# Nanobody mutations at a charged helical site on an Asp23 family protein

A binder at this site must cover small nonpolar side chains while accommodating acidic and basic ones close beside them. The target is an Actinomycetes protein of the Asp23 family, with a cell envelope-related function, and the sequence shown may be a single domain.

Target sequence: MTAAEAAEKIVGALESVDGLRPATWPVERTAAAVDLSPEVVRIRLIATRLPIPPLLDRATEVVRPVLAGTEWANARLRLVVTDLDGAAFA

Starting nanobody (VHH, 121 residues): EVQLLESGGGEVQPGGSLRLSCAASGFTLSDFTMSWYRQAPGKQREWVSTILRDGGIIYAESVKGRFTISRDNAKNTLYLQMSSLRAEDTAVYYCAALKYLGSTNLERMYWGQGTLVTVKP

Predicted structure:
């Protein structure tokens, strides 16, 4: 499985997390929010709901099963909230 | 002691259906994130589906719409209902339990022994 394929699976799994979305700027493809290396999987996110810590716990719970069968099973998972959507304040 | 035992595999024709079961003992199934994986001959183990502790469900794109994960908490059993089976679904299917201890603690996964599904014309 390529890094691009893994990124797409991760993005697909994250659709189940209400309150987070992949940070898609500047590219049109949401998989670009995911950077994979042997040591770390980094995911850039926008929060659309508060509070953020439970959302990140949920994202971890969703992403870890996806990685378990890949070369990134042992990579550290780093979730970075890069922005808040105005919806988080509604 | 945590134990997982898969059953329900077998031979089936393309387009057919099977229901896999995973009997859990030594823990309460709903306290864990539960997943199905599969491994075809000569391939790496592939994630299939997950049911989260609160009942949230996710699927791999390759099985979405054809497979249904569920659990029966009274029987402490995880299920995978497979429909519209294709040759590429041939694999050993494993259930797994993920114990999440936070970012600073070693996470642990418990694996079953597997059950073989063969899709043949």
């Amino acid at each position: 499985m390529t890094a691009a394929e893994a990124a797409e699976k991760i993005v697909g799994a994250l659709e189940s997390v209400d309150g987070l979305r992949p940070a898609t700027w500047p590219v049109e493809r949401t998989a670009a929010a995911v950077d994979l290396s042997p040591e770390v999987v980094r995911i850039r996110l926008i929060a659309t709901r508060l509070p953020i810590p439970p959302l990140l716990d949920r994202a971890t719970e969703v992403v870890r099963p996806v990685l378990a069968g890949t070369e990134w099973a042992n990579a550290r998972l780093r979730l970075v909230v890069t922005d808040l959507d105005g919806a988080a304040f509604a | 002691e945590v134990q997982l035992l898969e059953s329900g595999g077998g031979e089936v024709q393309p387009g057919g259906s099977l229901r896999l079961s995973c009997a859990a003992s030594g823990f309460t199934l709903s306290d864990f994130t539960m997943s199905w994986y599969r491994q075809a001959p000569g391939k790496q183990r592939e994630w299939v589906s997950t049911i989260l502790r609160d009942g949230g469900i996710i699927y791999a794109e390759s099985v979405k719409g054809r497979f249904t994960i569920s659990r029966d908490n009274a029987k402490n059993t995880l299920y995978l209902q497979m429909s519209s089976l294709r040759a590429e679904d041939t694999a050993v299917y494993y259930c797994a339990a993920l114990k999440y201890l936070g970012s600073t603690n070693l996470e642990r996964m418990y694996w079953g022994q597997g059950t073989l599904v063969t899709v043949k014309p």

All structures and binding changes here are computed predictions, not measurements. Numbering is sequential along each chain and follows no antibody scheme. Residues belong to the binder unless marked as the target's.

Initially, framework Tyr37 and Trp47, together with Thr50, Leu98 and Met109, cover target Pro65, Val66 and Ala68. In CDR2, Leu52 lies against target Arg58 and Glu61, which form salt bridges with binder Asp54 and Arg53, respectively. Each trial modifies the best design so far, called the parent.

## Trial 1: p.Arg53Lys and p.Ser103Lys

For p.Arg53Lys with p.Ser103Lys, the prediction is better binding. Position 53 loses its salt bridge to target Glu61, while CDR3 position 103, previously without a stable partner, forms one with target Asp57. Thr104 also settles against target Thr60. The gains may outweigh the loss, though neither mutation is isolated. Both are carried forward.

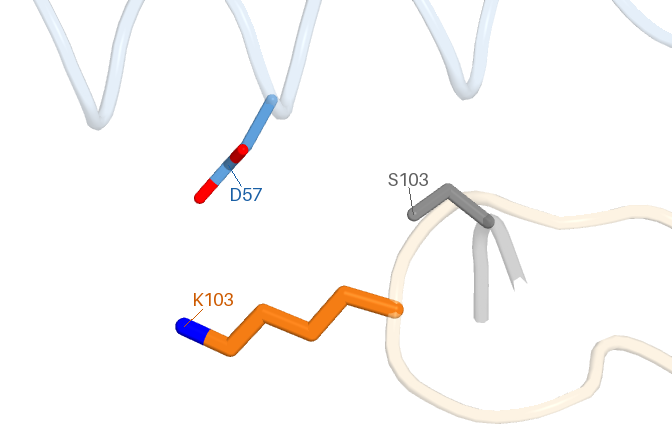
The p.Ser103Lys site near target Asp57, with the old binder overlaid on the new pose, the old side chain gray, the new one orange and the target blue. In every panel, a dashed line is a polar contact in that particular model; the text counts only contacts that most of the models share.

## Trial 2: p.Met109Ile

The p.Met109Ile variant is predicted to bind better. Both side chains at this CDR3 position rest on target Ala68, and Lys103 now also packs against target Asp57. Branched, less flexible isoleucine may fit the small alanine more snugly. The mutation joins the parent.

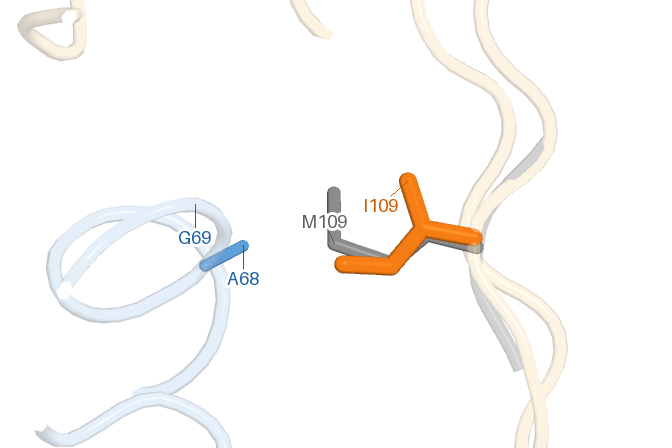
The p.Met109Ile site with target Ala68 and Gly69.

## Trial 3: p.Leu98Val

When p.Leu98Val enters the parent, predicted binding declines. Leucine in CDR3 reaches target Pro65, whereas the shorter valine makes no lasting contact. New packing between Leu106 and target Ala73 apparently cannot compensate, and Leu98 stays.

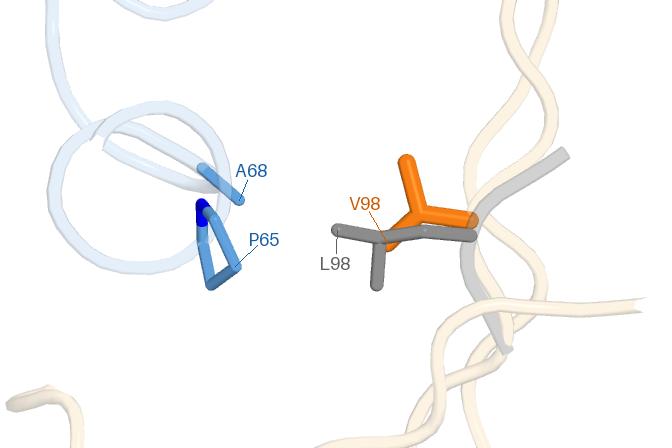
The p.Leu98Val site with target Pro65 and Ala68.

## Trial 4: p.Ser35Ile and p.Tyr100Arg

In silico, p.Ser35Ile with p.Tyr100Arg should lower affinity. Ile35 in CDR1 packs against target Pro65, which serine only grazes. In CDR3, Tyr100 rests on target Arg64, but Arg100 merely brushes target Thr60.

Glu107 gains a salt bridge to target Arg64, while Lys103 releases target Asp57 and Thr104 loses its backbone hydrogen bond to target Arg64. This rearrangement may explain the decline. Neither mutation is kept.

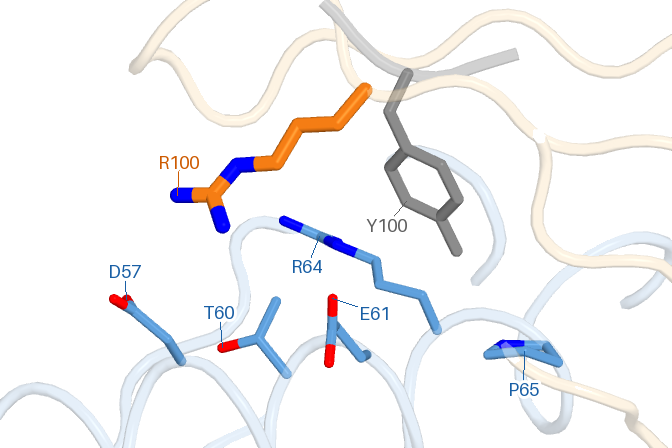
The p.Tyr100Arg site with target Asp57, Thr60, Glu61, Arg64 and Pro65.

## Trial 5: p.Thr33Tyr and p.Thr104Trp

With p.Thr33Tyr and p.Thr104Trp in place, the nanobody is expected to bind far worse. Thr33 in CDR1 skims target Pro65, whereas Tyr33 packs against target Glu61 and hydrogen-bonds to it. Trp104 preserves threonine's contacts with target Thr60 and Arg64. These contacts do not explain the loss, and the parent stands.

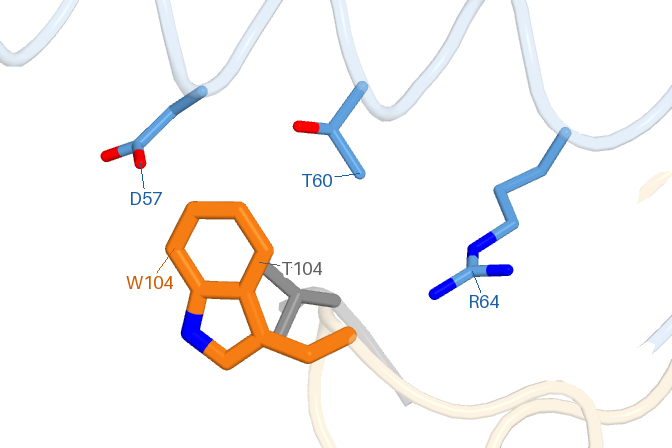
The p.Thr104Trp site with target Asp57, Thr60 and Arg64.

## Trial 6: p.Ser35Asp and p.Ile58Leu

The change is p.Ser35Asp with p.Ile58Leu, and the modelled hold is far looser. The variant cannot be placed reliably on the target. In the parent, Ser35 lies near target Pro65 and CDR2 Ile58 rests on target Val62. A charge beside proline or altered branching beside valine could be responsible. Both mutations are dropped.

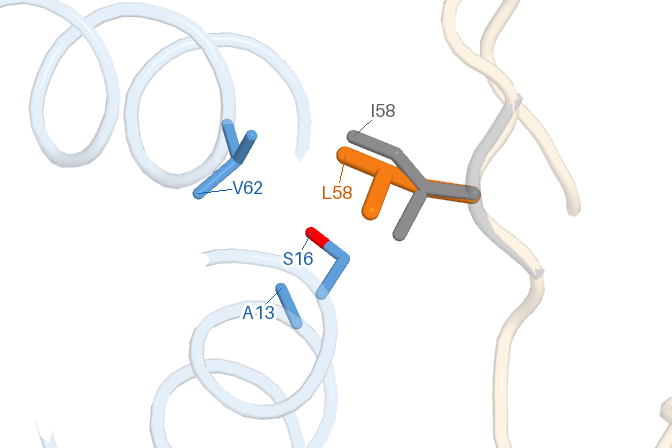
The p.Ile58Leu site, overlaid on the parent's pose, with target Ala13, Ser16 and Val62.

## Trial 7: p.Thr33Met and p.Thr104Ser

For p.Thr33Met with p.Thr104Ser, the prediction is worse binding. Position 33 trades marginal contact with target Pro65 for packing against target Glu61. Ser104 keeps the backbone hydrogen bond to target Arg64 but loses threonine's contact with target Thr60. This trial cannot separate the effects, and neither mutation is retained.

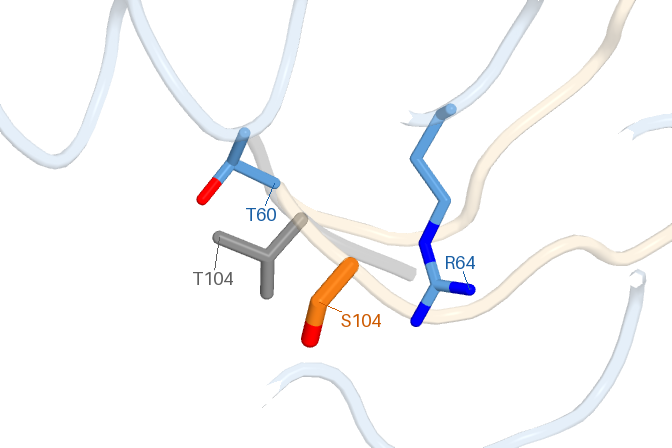
The p.Thr104Ser site with target Thr60 and Arg64.

## Trial 8: p.Thr33Ser

The p.Thr33Ser variant is predicted to bind about as well as the parent. Both residues only graze target Pro65, so threonine's methyl group probably contributes little. Thr33 stays.

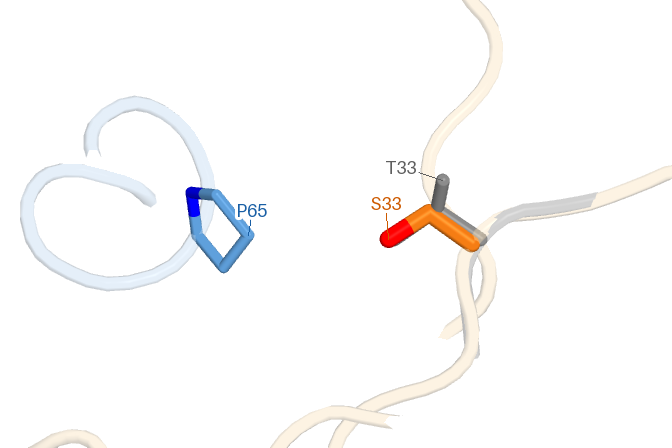
The p.Thr33Ser site with target Pro65.

## Trial 9: p.Leu52Thr

When p.Leu52Thr is introduced, predicted binding falls sharply. Leucine lies against target Arg58 and Glu61, presumably along their hydrocarbon stems, while threonine scarcely reaches the glutamate. Asp54 also ends up near target Glu61, so repulsion may compound the lost packing. The parent keeps Leu52.

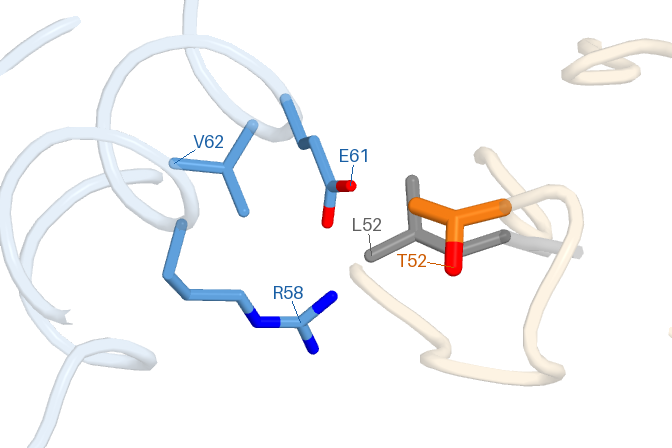
The p.Leu52Thr site with target Arg58, Glu61 and Val62.

## Trial 10: p.Leu52His

In silico, p.Leu52His should greatly lower affinity. No dependable pose emerges to show what replaces leucine's packing against target Arg58 and Glu61. Together with the threonine result, this suggests a need for a nonpolar side chain with enough reach. Leu52 remains.

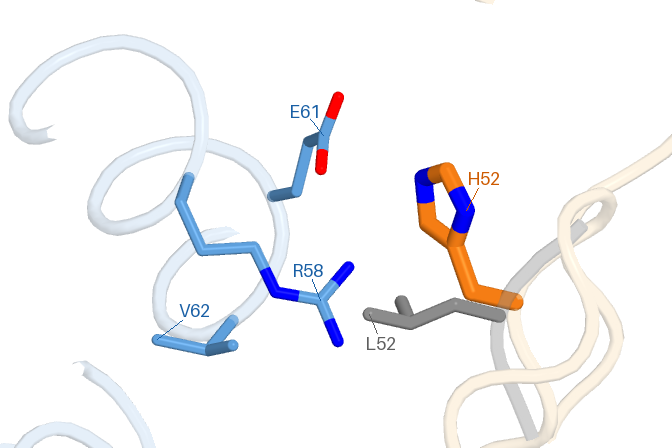
The p.Leu52His site with target Arg58, Glu61 and Val62.

## Trial 11: p.Thr50Gly and p.Thr104Gln

With p.Thr50Gly and p.Thr104Gln in place, binding is expected to be much weaker. Glycine removes the CDR2 side chain that meets target Pro65. Gln104 retains the backbone hydrogen bond to target Arg64 but gives up packing against target Thr60. Either mutation could contribute, and both are discarded.

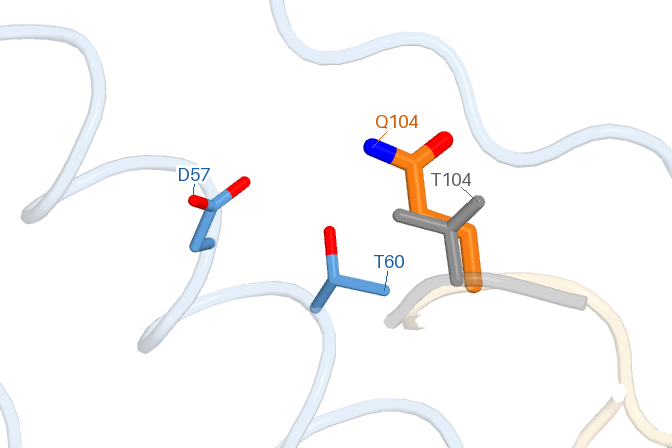
The p.Thr104Gln site with target Asp57 and Thr60.

## Trial 12: p.Ile58Trp and p.Thr104Asp

The change is p.Ile58Trp with p.Thr104Asp, and the computed hold is much looser. The bound arrangement is uncertain. Tryptophan may be too large for isoleucine's place on target Val62, and aspartate, replacing the threonine on target Thr60, may repel nearby target Asp57. The parent is unchanged.

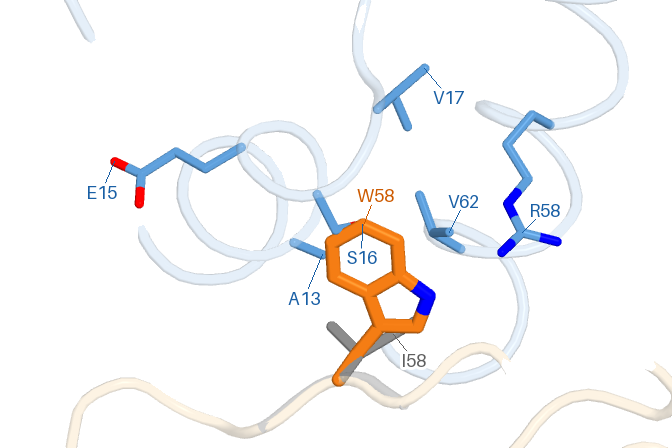
The p.Ile58Trp site, overlaid on the parent's pose, with target residues including Ala13, Ser16, Arg58 and Val62.

## Trial 13: p.Thr104Ser

For p.Thr104Ser alone, the prediction is no appreciable difference. Packing against target Thr60 disappears, the backbone hydrogen bond to target Arg64 persists, and Leu98 gains contact with target Ala68. The decline in trial 7 therefore probably involves Met33. The parent retains Thr104.

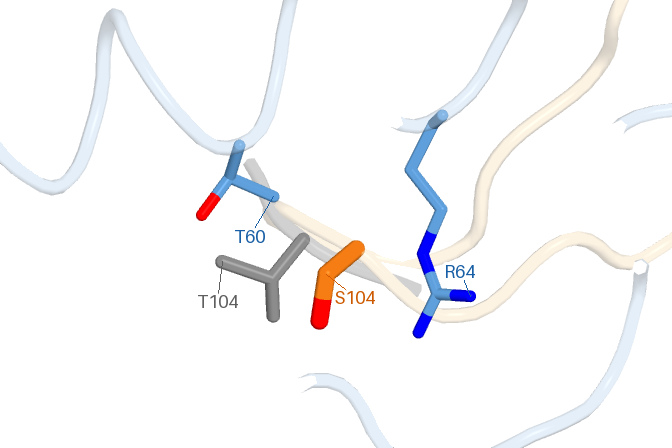
The p.Thr104Ser site with target Thr60 and Arg64.

## Trial 14: p.Thr50Lys

The p.Thr50Lys variant is predicted to bind far worse. Its placement is unresolved, but a long, charged side chain plausibly fits poorly where compact threonine meets target Pro65. Thr50 stays.

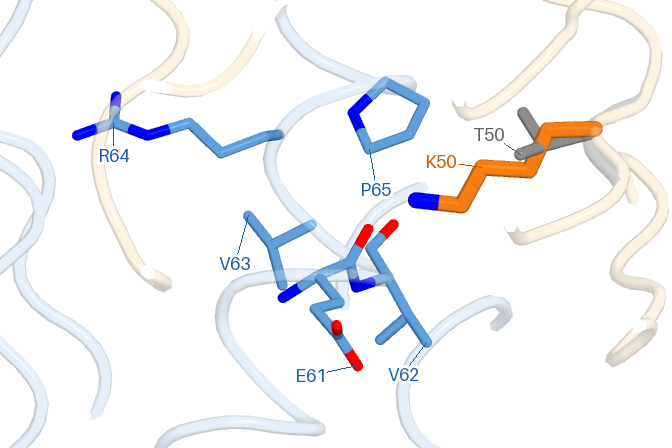
The p.Thr50Lys site, overlaid on the parent's pose, with target Glu61 through Pro65.

## Trial 15: p.Thr33Gly

When p.Thr33Gly enters the parent, predicted binding holds steady. The slight contact with target Pro65 vanishes. Thr50 also leaves that proline, Lys103 loses its salt bridge, and Thr104 loses its backbone hydrogen bond. New contacts from Tyr100 to target Glu61 and from Thr104 to target Asp57 may compensate. The mutation is not adopted.

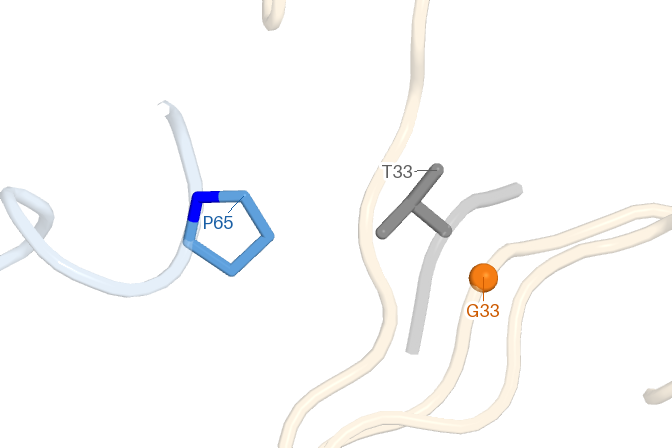
The p.Thr33Gly site with target Pro65.

## Trial 16: p.Lys53Arg and p.Gly56Val

In silico, p.Lys53Arg with p.Gly56Val should raise affinity. Arg53 restores the salt bridge to target Glu61 that lysine lacks, while Val56 in CDR2, like glycine, only brushes target Arg58.

Thr104 gains packing against target Asp57 as Lys103 loses it, and Leu106 meets target Arg64 as Thr104 loses its hydrogen bond there. The restored bridge may help, but neither mutation is tested alone. Both are kept.

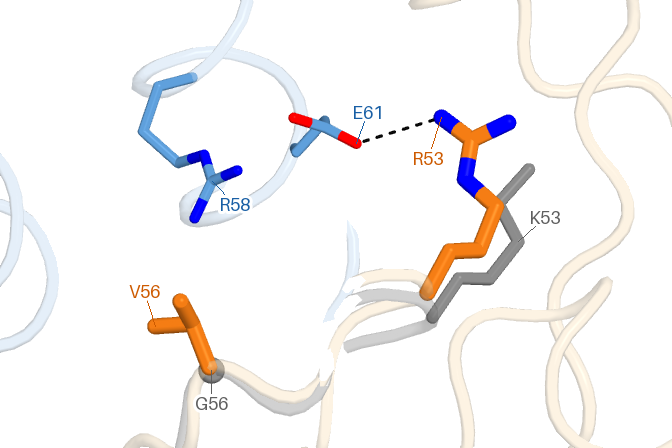
The p.Lys53Arg and p.Gly56Val sites with target Arg58 and Glu61.

## Final design: p.Gly56Val, p.Ser103Lys and p.Met109Ile

The trial 16 variant is the best overall and is predicted to bind far better than the start. Its interface is modelled with moderate confidence.

Final sequence: EVQLLESGGGEVQPGGSLRLSCAASGFTLSDFTMSWYRQAPGKQREWVSTILRDGVIIYAESVKGRFTISRDNAKNTLYLQMSSLRAEDTAVYYCAALKYLGKTNLERIYWGQGTLVTVKP

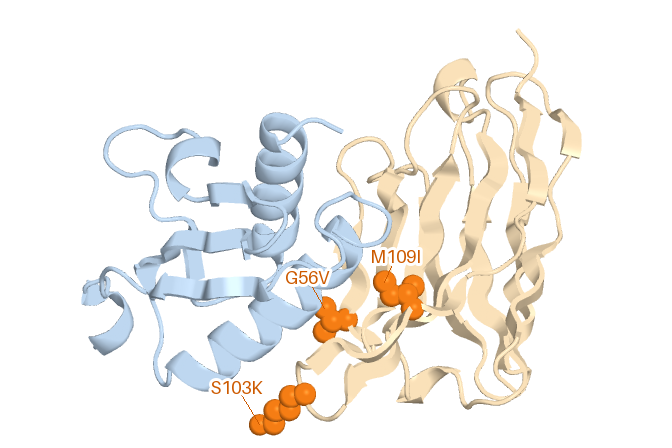
The final complex, with the target pale blue, the binder pale orange and side chains that differ from the start as orange spheres.

## What the target asks of a binder

The predictions favor close packing along the target helix and the loop after it. Aliphatic Leu52 covers target Arg58 and Glu61, Ile58 meets target Val62, compact Thr50 and longer Leu98 meet target Pro65, and Ile109 meets target Ala68. Aromatic Tyr37, Trp47 and Trp111 extend this surface, although none is varied, and Tyr100 lies against target Arg64.

Around that packing, the favored design pairs opposite charges: Arg53 with target Glu61, Asp54 with target Arg58, Lys103 with target Asp57, and Glu46 with target Lys9. Small residues are tolerated at binder positions 33 and 104.

The predictions disfavor threonine or histidine at binder position 52, lysine at 50 and shortening at 98. Larger residues at 33 or 104, arginine at 100 and replacements at 35 or 58 also warrant caution, although that evidence comes only from paired mutations.